# Reading a minibinder's interface with NADH dehydrogenase assembly factor 3

An arginine on one of the target's helices stands out at this site, because the starting binder curls a helix end and a loop around it and offers it several backbone hydrogen bonds. The target is NADH dehydrogenase [ubiquinone] 1 alpha subcomplex assembly factor 3 from an Alphaproteobacteria bacterium, and the binder has 76 residues.

Target sequence: MMEIDERDDPRLPLVKGYGPDHFTLAGVRVEGAVLVLPEGWVRLGPLSLDEVGPAHLEALQEADPPIDLLLLGTGARWQEIPSSIARLLKTMDVRAESMASAAAARTFNVLLLEDRRVACLLLPVGDLPSQ

Starting binder: QSLRELFREVYEAAGFDDLSDFLRFLKEAQVIYDAGGNEEEIRSFAEEYGFSREDFEKLREFLRKLFDPDYYFDAQ

That arginine is the target's Arg106, approached by binder helix 4 and the following loop. Binder helix 1 lies along target Val110 to Glu114, while helix 2 crosses target Leu69, Glu97 and Trp78. Nothing here is measured in a laboratory: every structure and outcome is a computed prediction. Each variant is compared with the parent sequence, meaning the best design up to that point.

## 1. Phenylalanine 7 to tryptophan

This variant is predicted to enhance affinity. In binder helix 1, Phe7 lies against target Val110 and Leu111, whereas Trp7 covers Val110 and Thr107. Elsewhere, binder Phe67 gains target Met99, and binder Arg4 loses its salt bridge to target Glu114. The broader ring plausibly covers this largely nonpolar patch better. The variant becomes the parent sequence.

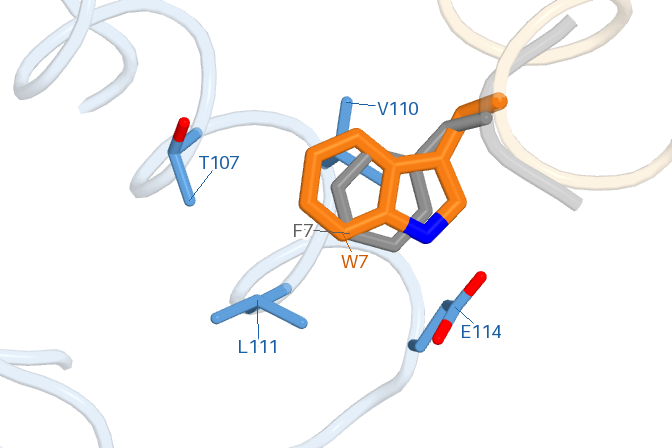
Phenylalanine 7 to tryptophan near target Thr107, Val110, Leu111 and Glu114, with the old side chain gray, the new one orange and target residues blue. Dashes in these pictures mark polar contacts in a single prediction; the description keeps to bonds found in a majority of the models.

## 2. Leucine 23 to tyrosine

Modelled engagement of the target wanes sharply with this substitution. Leu23, in helix 2, rests against target Leu69 and Glu97. Tyrosine keeps both and adds Arg95, but binder Leu19 loses target Leu111. The larger ring may disturb the seating of the helix, so leucine stays.

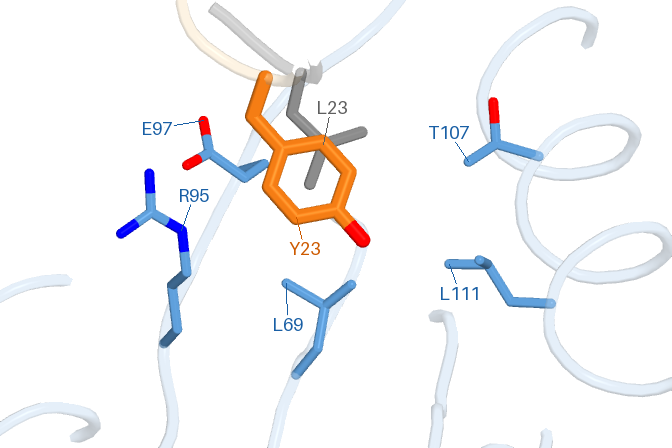
Leucine 23 to tyrosine among target Leu69, Arg95, Glu97, Thr107 and Leu111.

## 3. Tryptophan 7 to leucine

Leucine here leaves the binder's predicted hold much looser than the parent's. It keeps target Val110 but not Thr107, and binder Gln30 loses its hydrogen bond to the backbone of target Ala100. Being hydrophobic seems insufficient at this position, where a broad aromatic face probably matters. Trp7 remains.

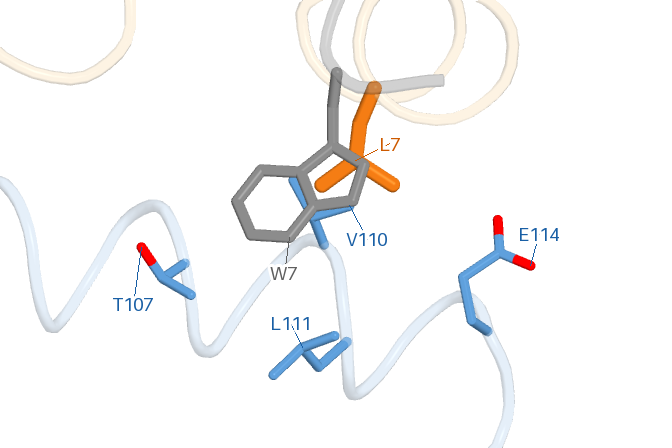
Tryptophan 7 to leucine beside target Thr107, Val110, Leu111 and Glu114.

## 4. Serine 20 to tyrosine, lysine 27 to arginine, tyrosine 71 to phenylalanine

The computed interaction benefits from these substitutions. In helix 2, Ser20 hydrogen-bonds to target Arg95, whereas Tyr20 lies against Leu69 and Arg95 and hydrogen-bonds to Arg116. Lys27 only grazes target Trp78, but Arg27 rests on it and forms a salt bridge with Glu97. In the loop, a faint contact with target Arg106 becomes a backbone hydrogen bond from Phe71. Binder Leu26 also gains target Met99.

Tyrosine combines a nonpolar face with a polar tip, and arginine's flat, charged end suits both a ring and a carboxylate. Credit cannot be divided among the three, and all enter the parent sequence.

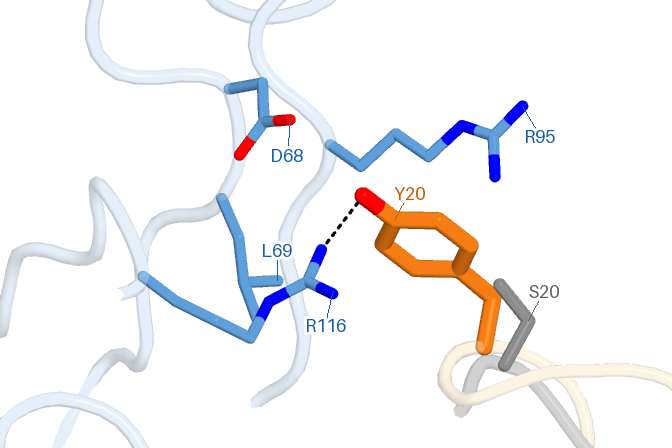
Serine 20 to tyrosine near target Asp68, Leu69, Arg95 and Arg116.

## 5. Aspartate 68 to proline

With this proline included, the binder is expected to underperform the parent. The backbone of loop residue Asp68 hydrogen-bonds to target Arg106, which Pro68 merely touches. Backbone bonds from binder Leu66 and Phe71 to Arg106, and from binder Pro69 to target Tyr18, also disappear. Proline restricts backbone angles and probably distorts the turn. Asp68 is kept.

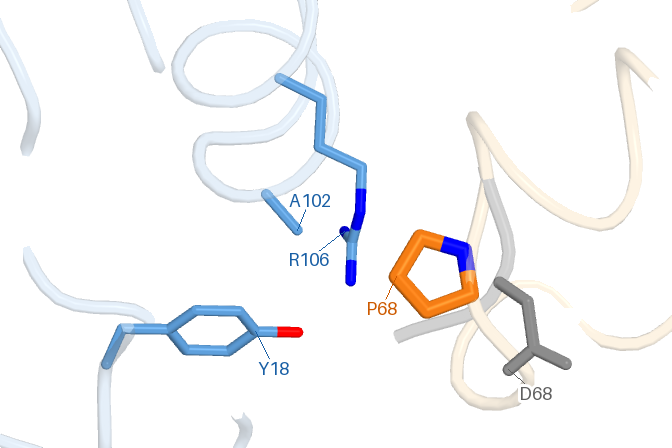
Aspartate 68 to proline beside target Tyr18, Ala102 and Arg106.

## 6. Leucine 19 to isoleucine

The modelled complex seems about as tightly bound as before. In helix 2, Leu19 meets target Leu111 and Arg116, while isoleucine keeps only Leu111. Binder Leu23 gains target Leu71, and binder Arg24 comes near the like-charged target Arg95. Either isomer appears to supply the nonpolar contact, and the parent is unchanged.

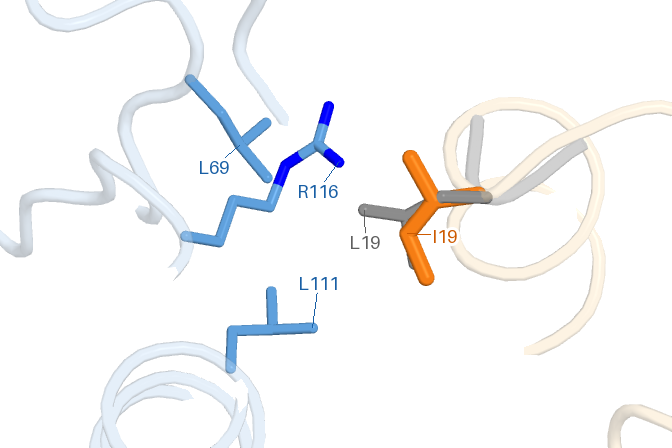
Leucine 19 to isoleucine near target Leu69, Leu111 and Arg116.

## 7. Valine 31 to isoleucine, aspartate 34 to glutamate, phenylalanine 73 to histidine

This combination is predicted to preserve affinity, although the binder shifts on the target. Ile31 touches target Trp78 as valine does. Where Asp34 only brushes Trp78, the longer Glu34 contacts Arg77 and Trp78 and hydrogen-bonds to the latter's backbone. His73 trades phenylalanine's contacts with target Val15 to Tyr18, Ala105 and Arg106 for Met2, and binder Phe71 loses its bond to Arg106. Gains and losses may cancel, or neither may matter much. Nothing is adopted.

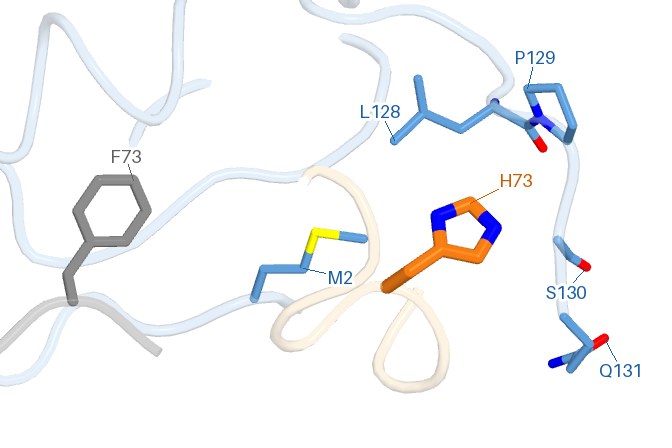
Phenylalanine 73 to histidine, with the old binder overlaid on the new pose, near target Met2 and Leu128 to Gln131.

## 8. Leucine 66 to valine

Engagement of the target weakens in the prediction. In helix 4, both residues touch target Ala103 and make a backbone bond to Arg106. In the loop, binder Phe73 loses target Gly17 and Tyr18, while binder Tyr72 picks up Tyr18. The local contacts do not explain the decline, though valine's lower helix propensity may unsettle this end of the binder. Leu66 stays.

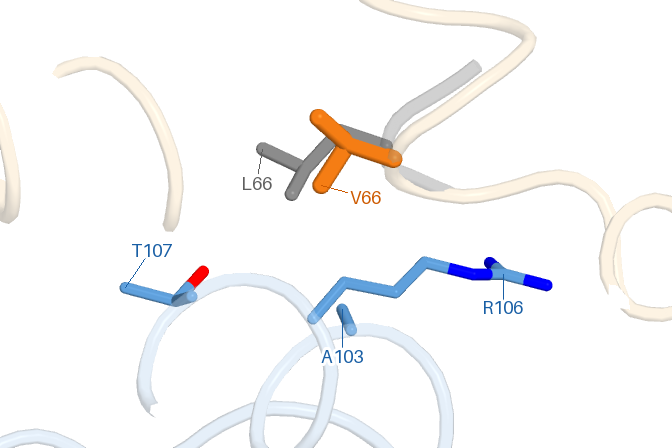
Leucine 66 to valine beside target Ala103, Arg106 and Thr107.

## 9. Tyrosine 72 to serine

Serine leaves the computed hold essentially as it was. Both versions of this loop residue only skim target Arg106, so the ring apparently contributes little. The parent keeps Tyr72.

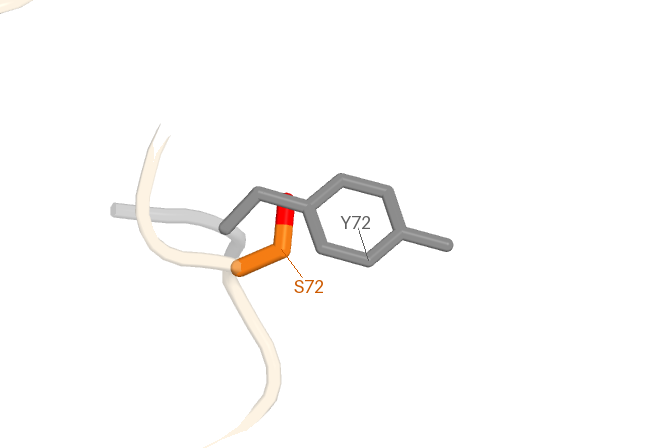
Tyrosine 72 to serine, with no target residue near enough to draw.

## 10. Arginine 8 to leucine, glutamine 30 to glycine, alanine 75 to isoleucine

The predicted interaction suffers. Binder Arg8 forms a salt bridge with target Glu114, Gln30 contacts target Trp78 and Met99 and bonds to the Ala100 backbone, and Ala75 grazes target Leu14, Lys16 and Leu113. None of the replacements keeps a lasting contact. The lost polar interactions are plausible causes, as is glycine's flexibility within helix 2, but these cannot be separated. The set is dropped.

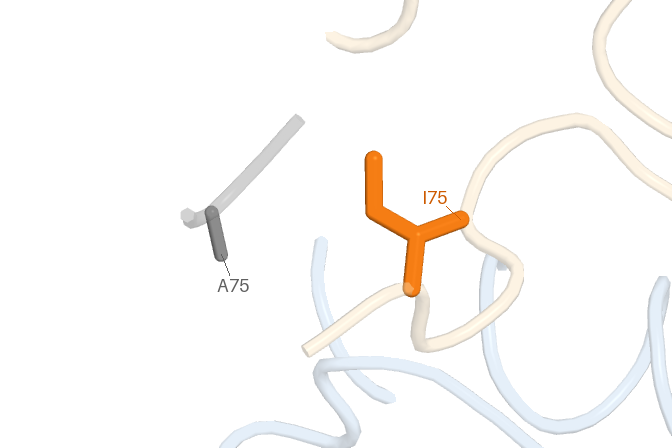
Alanine 75 to isoleucine, with the old binder overlaid on the new pose and no target residue close enough to show.

## 11. Tryptophan 7 to phenylalanine

With phenylalanine restored, the binder is expected to track the parent closely. Phe7 keeps tryptophan's contacts with target Thr107 and Val110 and adds Leu111. Binder Leu23 gains target Leu71, while binder Gln30 loses target Met99.

Compare variant 1, where phenylalanine misses Thr107. Tryptophan's advantage seems to depend on the surrounding sequence, and here either ring spans the patch. Trp7 is retained.

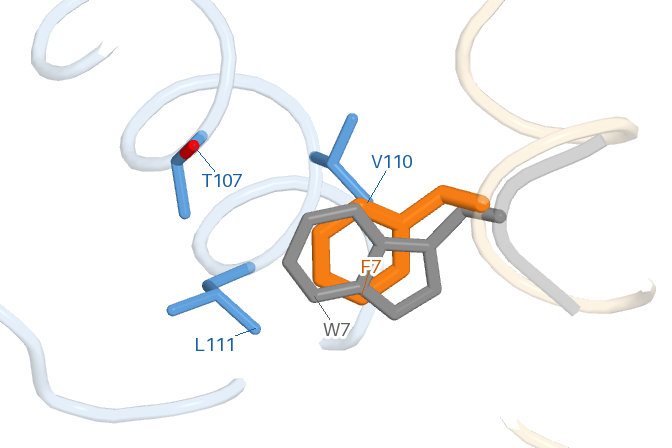
Tryptophan 7 to phenylalanine against target Thr107, Val110 and Leu111.

## 12. Arginine 4 to glutamate, lysine 65 to glutamate, phenylalanine 67 to tyrosine

The complex seems far more loosely bound in the model. Arg4 lies along target Val110 and Leu113, but Glu4 keeps only Leu113. Glu65 preserves the backbone bond to target Arg106, and Tyr67 still meets Ala103. Binder Leu66 gains contact with Arg106, yet binder Asp68 loses its bond there, and Gln30 loses target Met99 and Ala100. Repulsion between Glu4 and target Glu114 is one possible contributor. None of the three is kept.

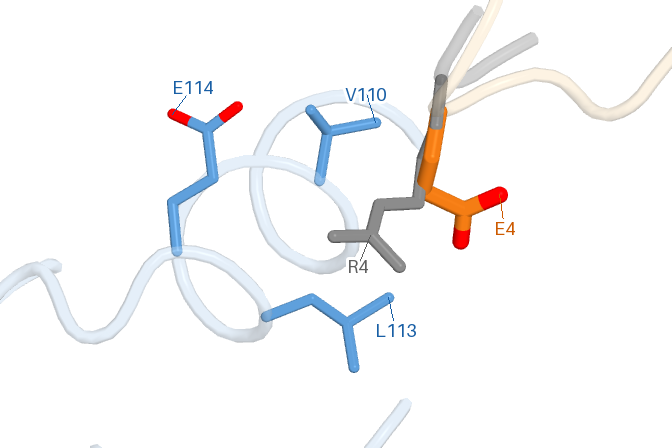
Arginine 4 to glutamate near target Val110, Leu113 and Glu114.

## 13. Glutamine 30 to asparagine, leucine 66 to glutamine, alanine 75 to glycine

This variant is predicted to lower affinity greatly. The shorter Asn30 still bonds to the target Ala100 backbone but loses Trp78 and Met99. Gln66 keeps the Arg106 bond and replaces nonpolar contact with target Ala103 by hydrogen bonds to that residue's backbone and to Thr107. Gly75 gives up alanine's faint contacts, and binder Trp7 swaps target Thr107 for Leu111. New hydrogen bonds must displace water, and may not repay the lost packing. The parent stands.

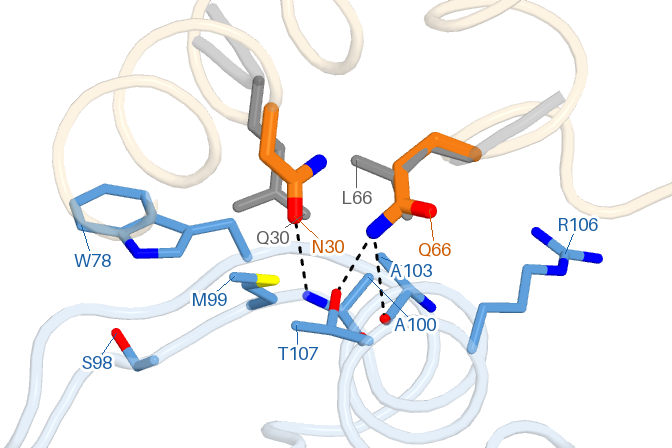
Leucine 66 to glutamine and glutamine 30 to asparagine near target Trp78, Met99, Ala100, Ala103, Arg106 and Thr107.

## 14. Aspartate 34 to glutamate

Computed engagement persists about unchanged. As in variant 7, glutamate turns a glancing contact with target Trp78 into contacts with Arg77 and Trp78, including a bond to the Trp78 backbone. These may be too exposed to solvent to add much. Asp34 remains.

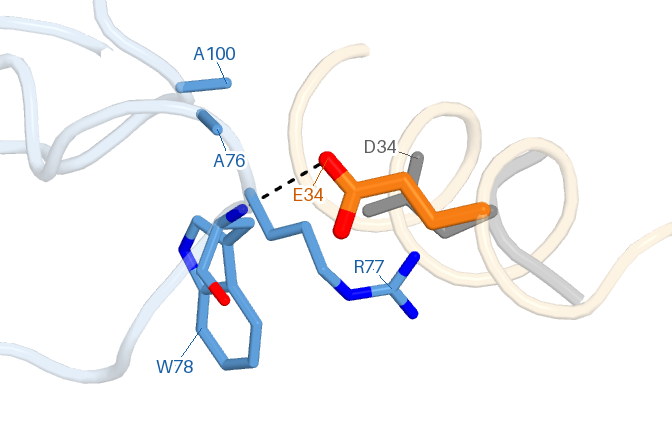
Aspartate 34 to glutamate near target Ala76, Arg77, Trp78 and Ala100.

## 15. Tyrosine 20 to lysine, leucine 26 to methionine, aspartate 34 to asparagine

These substitutions leave the predicted hold much looser. Lys20 keeps target Arg95 but loses Leu69 and the Arg116 bond. Met26 adds target Thr107 to Met99, and Asn34, like aspartate, scarcely reaches Trp78. Binder Arg27 loses target Trp78, while Trp7 gains target Leu111. A positive lysine near the target's arginines is a likely liability, though it is not tested alone. The set is discarded.

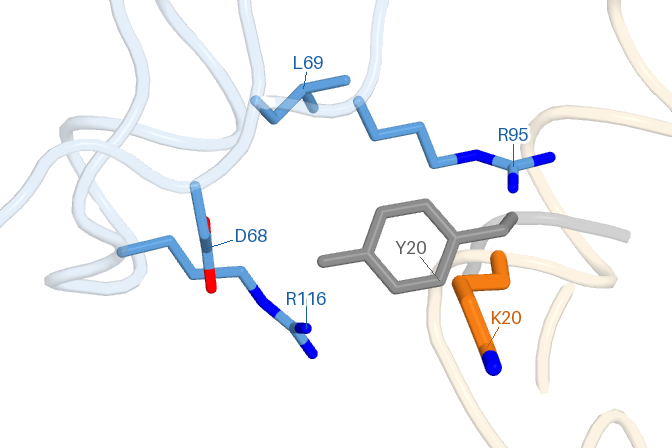
Tyrosine 20 to lysine beside target Asp68, Leu69, Arg95 and Arg116.

## 16. Leucine 23 to glutamine, arginine 24 to phenylalanine, leucine 26 to glutamate

The modelled interaction suffers severely, and the binder cannot be placed reliably, so its new contacts are unknown. In the parent, Leu23 meets target Leu69 and Glu97, Arg24 brushes Glu97, and Leu26 meets Met99. Making both leucines polar plausibly spoils the hydrophobic face of helix 2. The parent is kept.

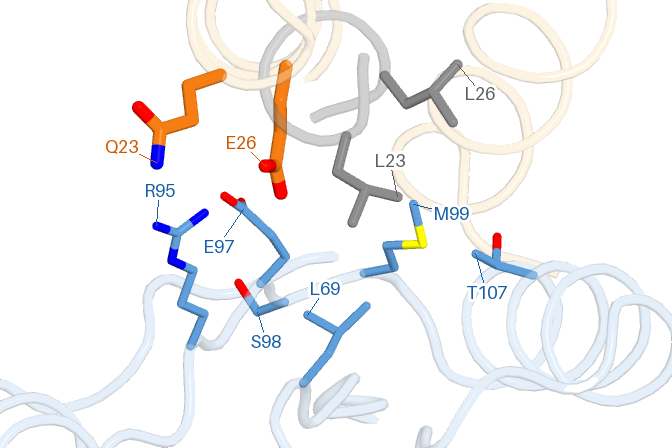
Leucine 23 to glutamine and leucine 26 to glutamate, overlaid on the parent's pose near target Leu69, Arg95, Glu97, Met99 and Thr107.

## 17. Arginine 4 to tyrosine, tyrosine 20 to valine, leucine 23 to lysine

With these included, the binder is expected to fall far short of the parent, again without a trustworthy placement. The replaced residues contact target Val110 and Leu113 (Arg4), Leu69, Arg95 and Arg116 (Tyr20), and Leu69 and Glu97 (Leu23). Valine lacks tyrosine's reach, and lysine may bring charge against Leu69, but no single cause is established. None is adopted.

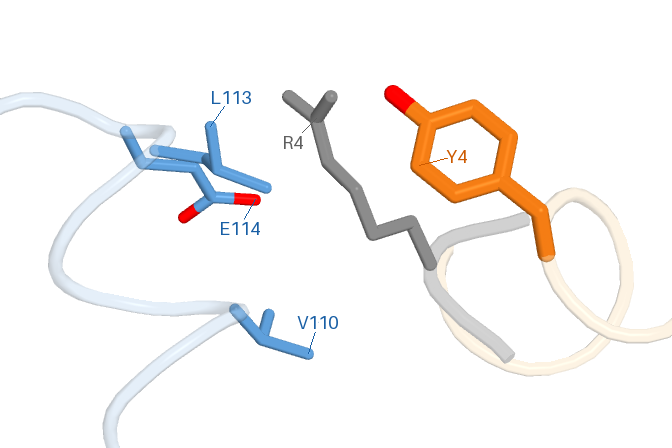
Arginine 4 to tyrosine, overlaid on the parent's pose near target Val110, Leu113 and Glu114.

## 18. Phenylalanine 73 to histidine

The predicted complex seems just as tightly bound. Phe73 touches target Val15 to Tyr18, Ala105 and Arg106, whereas His73 has no persistent partner. Binder Arg8 also loses its bridge to target Glu114, and Leu26 loses target Met99. The contacts do not explain this tolerance, but it agrees with variant 7 and suggests that the ring is dispensable. Phe73 stays.

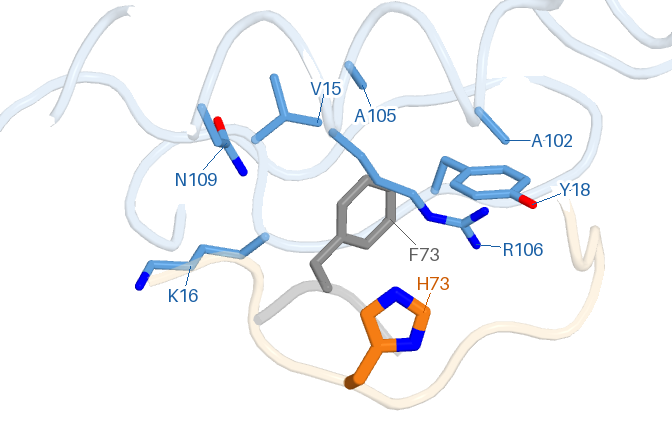
Phenylalanine 73 to histidine near target Val15, Lys16, Tyr18, Ala105 and Arg106.

## 19. Tyrosine 20 to arginine

This substitution is predicted to lower affinity. Arg20 loses target Leu69 and the Arg116 bond, and lies against Arg95, bringing positive charges together. Binder Leu26 and Gln30 both lose target Met99. Repulsion and lost packing probably combine, consistent with the lysine in variant 15. Tyr20 is retained.

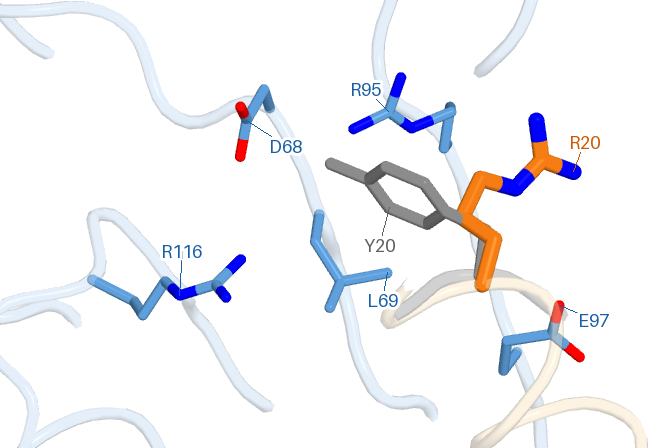
Tyrosine 20 to arginine among target Asp68, Leu69, Arg95, Glu97 and Arg116.

## The resulting design

The best design overall is variant 4, carrying Trp7, Tyr20, Arg27 and Phe71. Its interface is modelled with confidence, and it is predicted to bind better than the starting sequence.

Final binder: QSLRELWREVYEAAGFDDLYDFLRFLREAQVIYDAGGNEEEIRSFAEEYGFSREDFEKLREFLRKLFDPDFYFDAQ

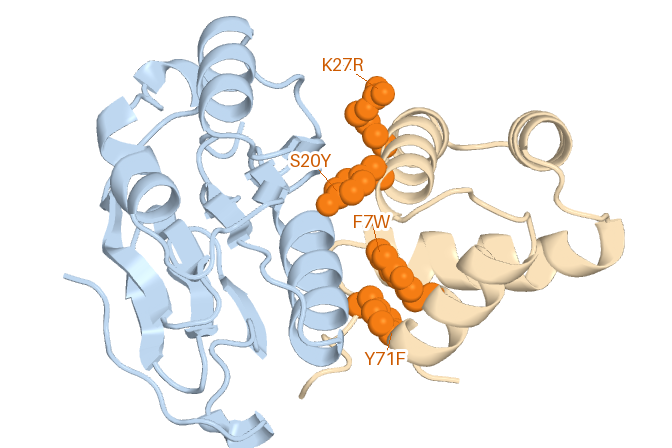
The whole final complex, with the target pale blue, the binder pale orange and side chains that differ from the start as orange spheres.

## What this target wants

The predictions favor an aromatic residue at binder position 7, over target Thr107 and Val110, and disfavor leucine there. Along helix 2, they favor leucine or isoleucine at 19, an uncharged tyrosine at 20 between target Leu69, Arg95 and Arg116, and leucine at 23. With evidence only from combined substitutions, they also support Arg4 near target Glu114, Leu26 against Met99, Arg27 by Trp78 and Glu97, and Gln30 reaching the Ala100 backbone.

Around target Arg106, the predictions favor Leu66 and a loop whose backbone can keep its hydrogen bonds. They argue against proline at 68, valine at 66, positive charge at 20, and a bulky ring or, less certainly, a polar side chain at 23. Binder positions 34, 72 and 73 tolerate the single substitutions tried, so contact alone does not show that a residue carries the interface.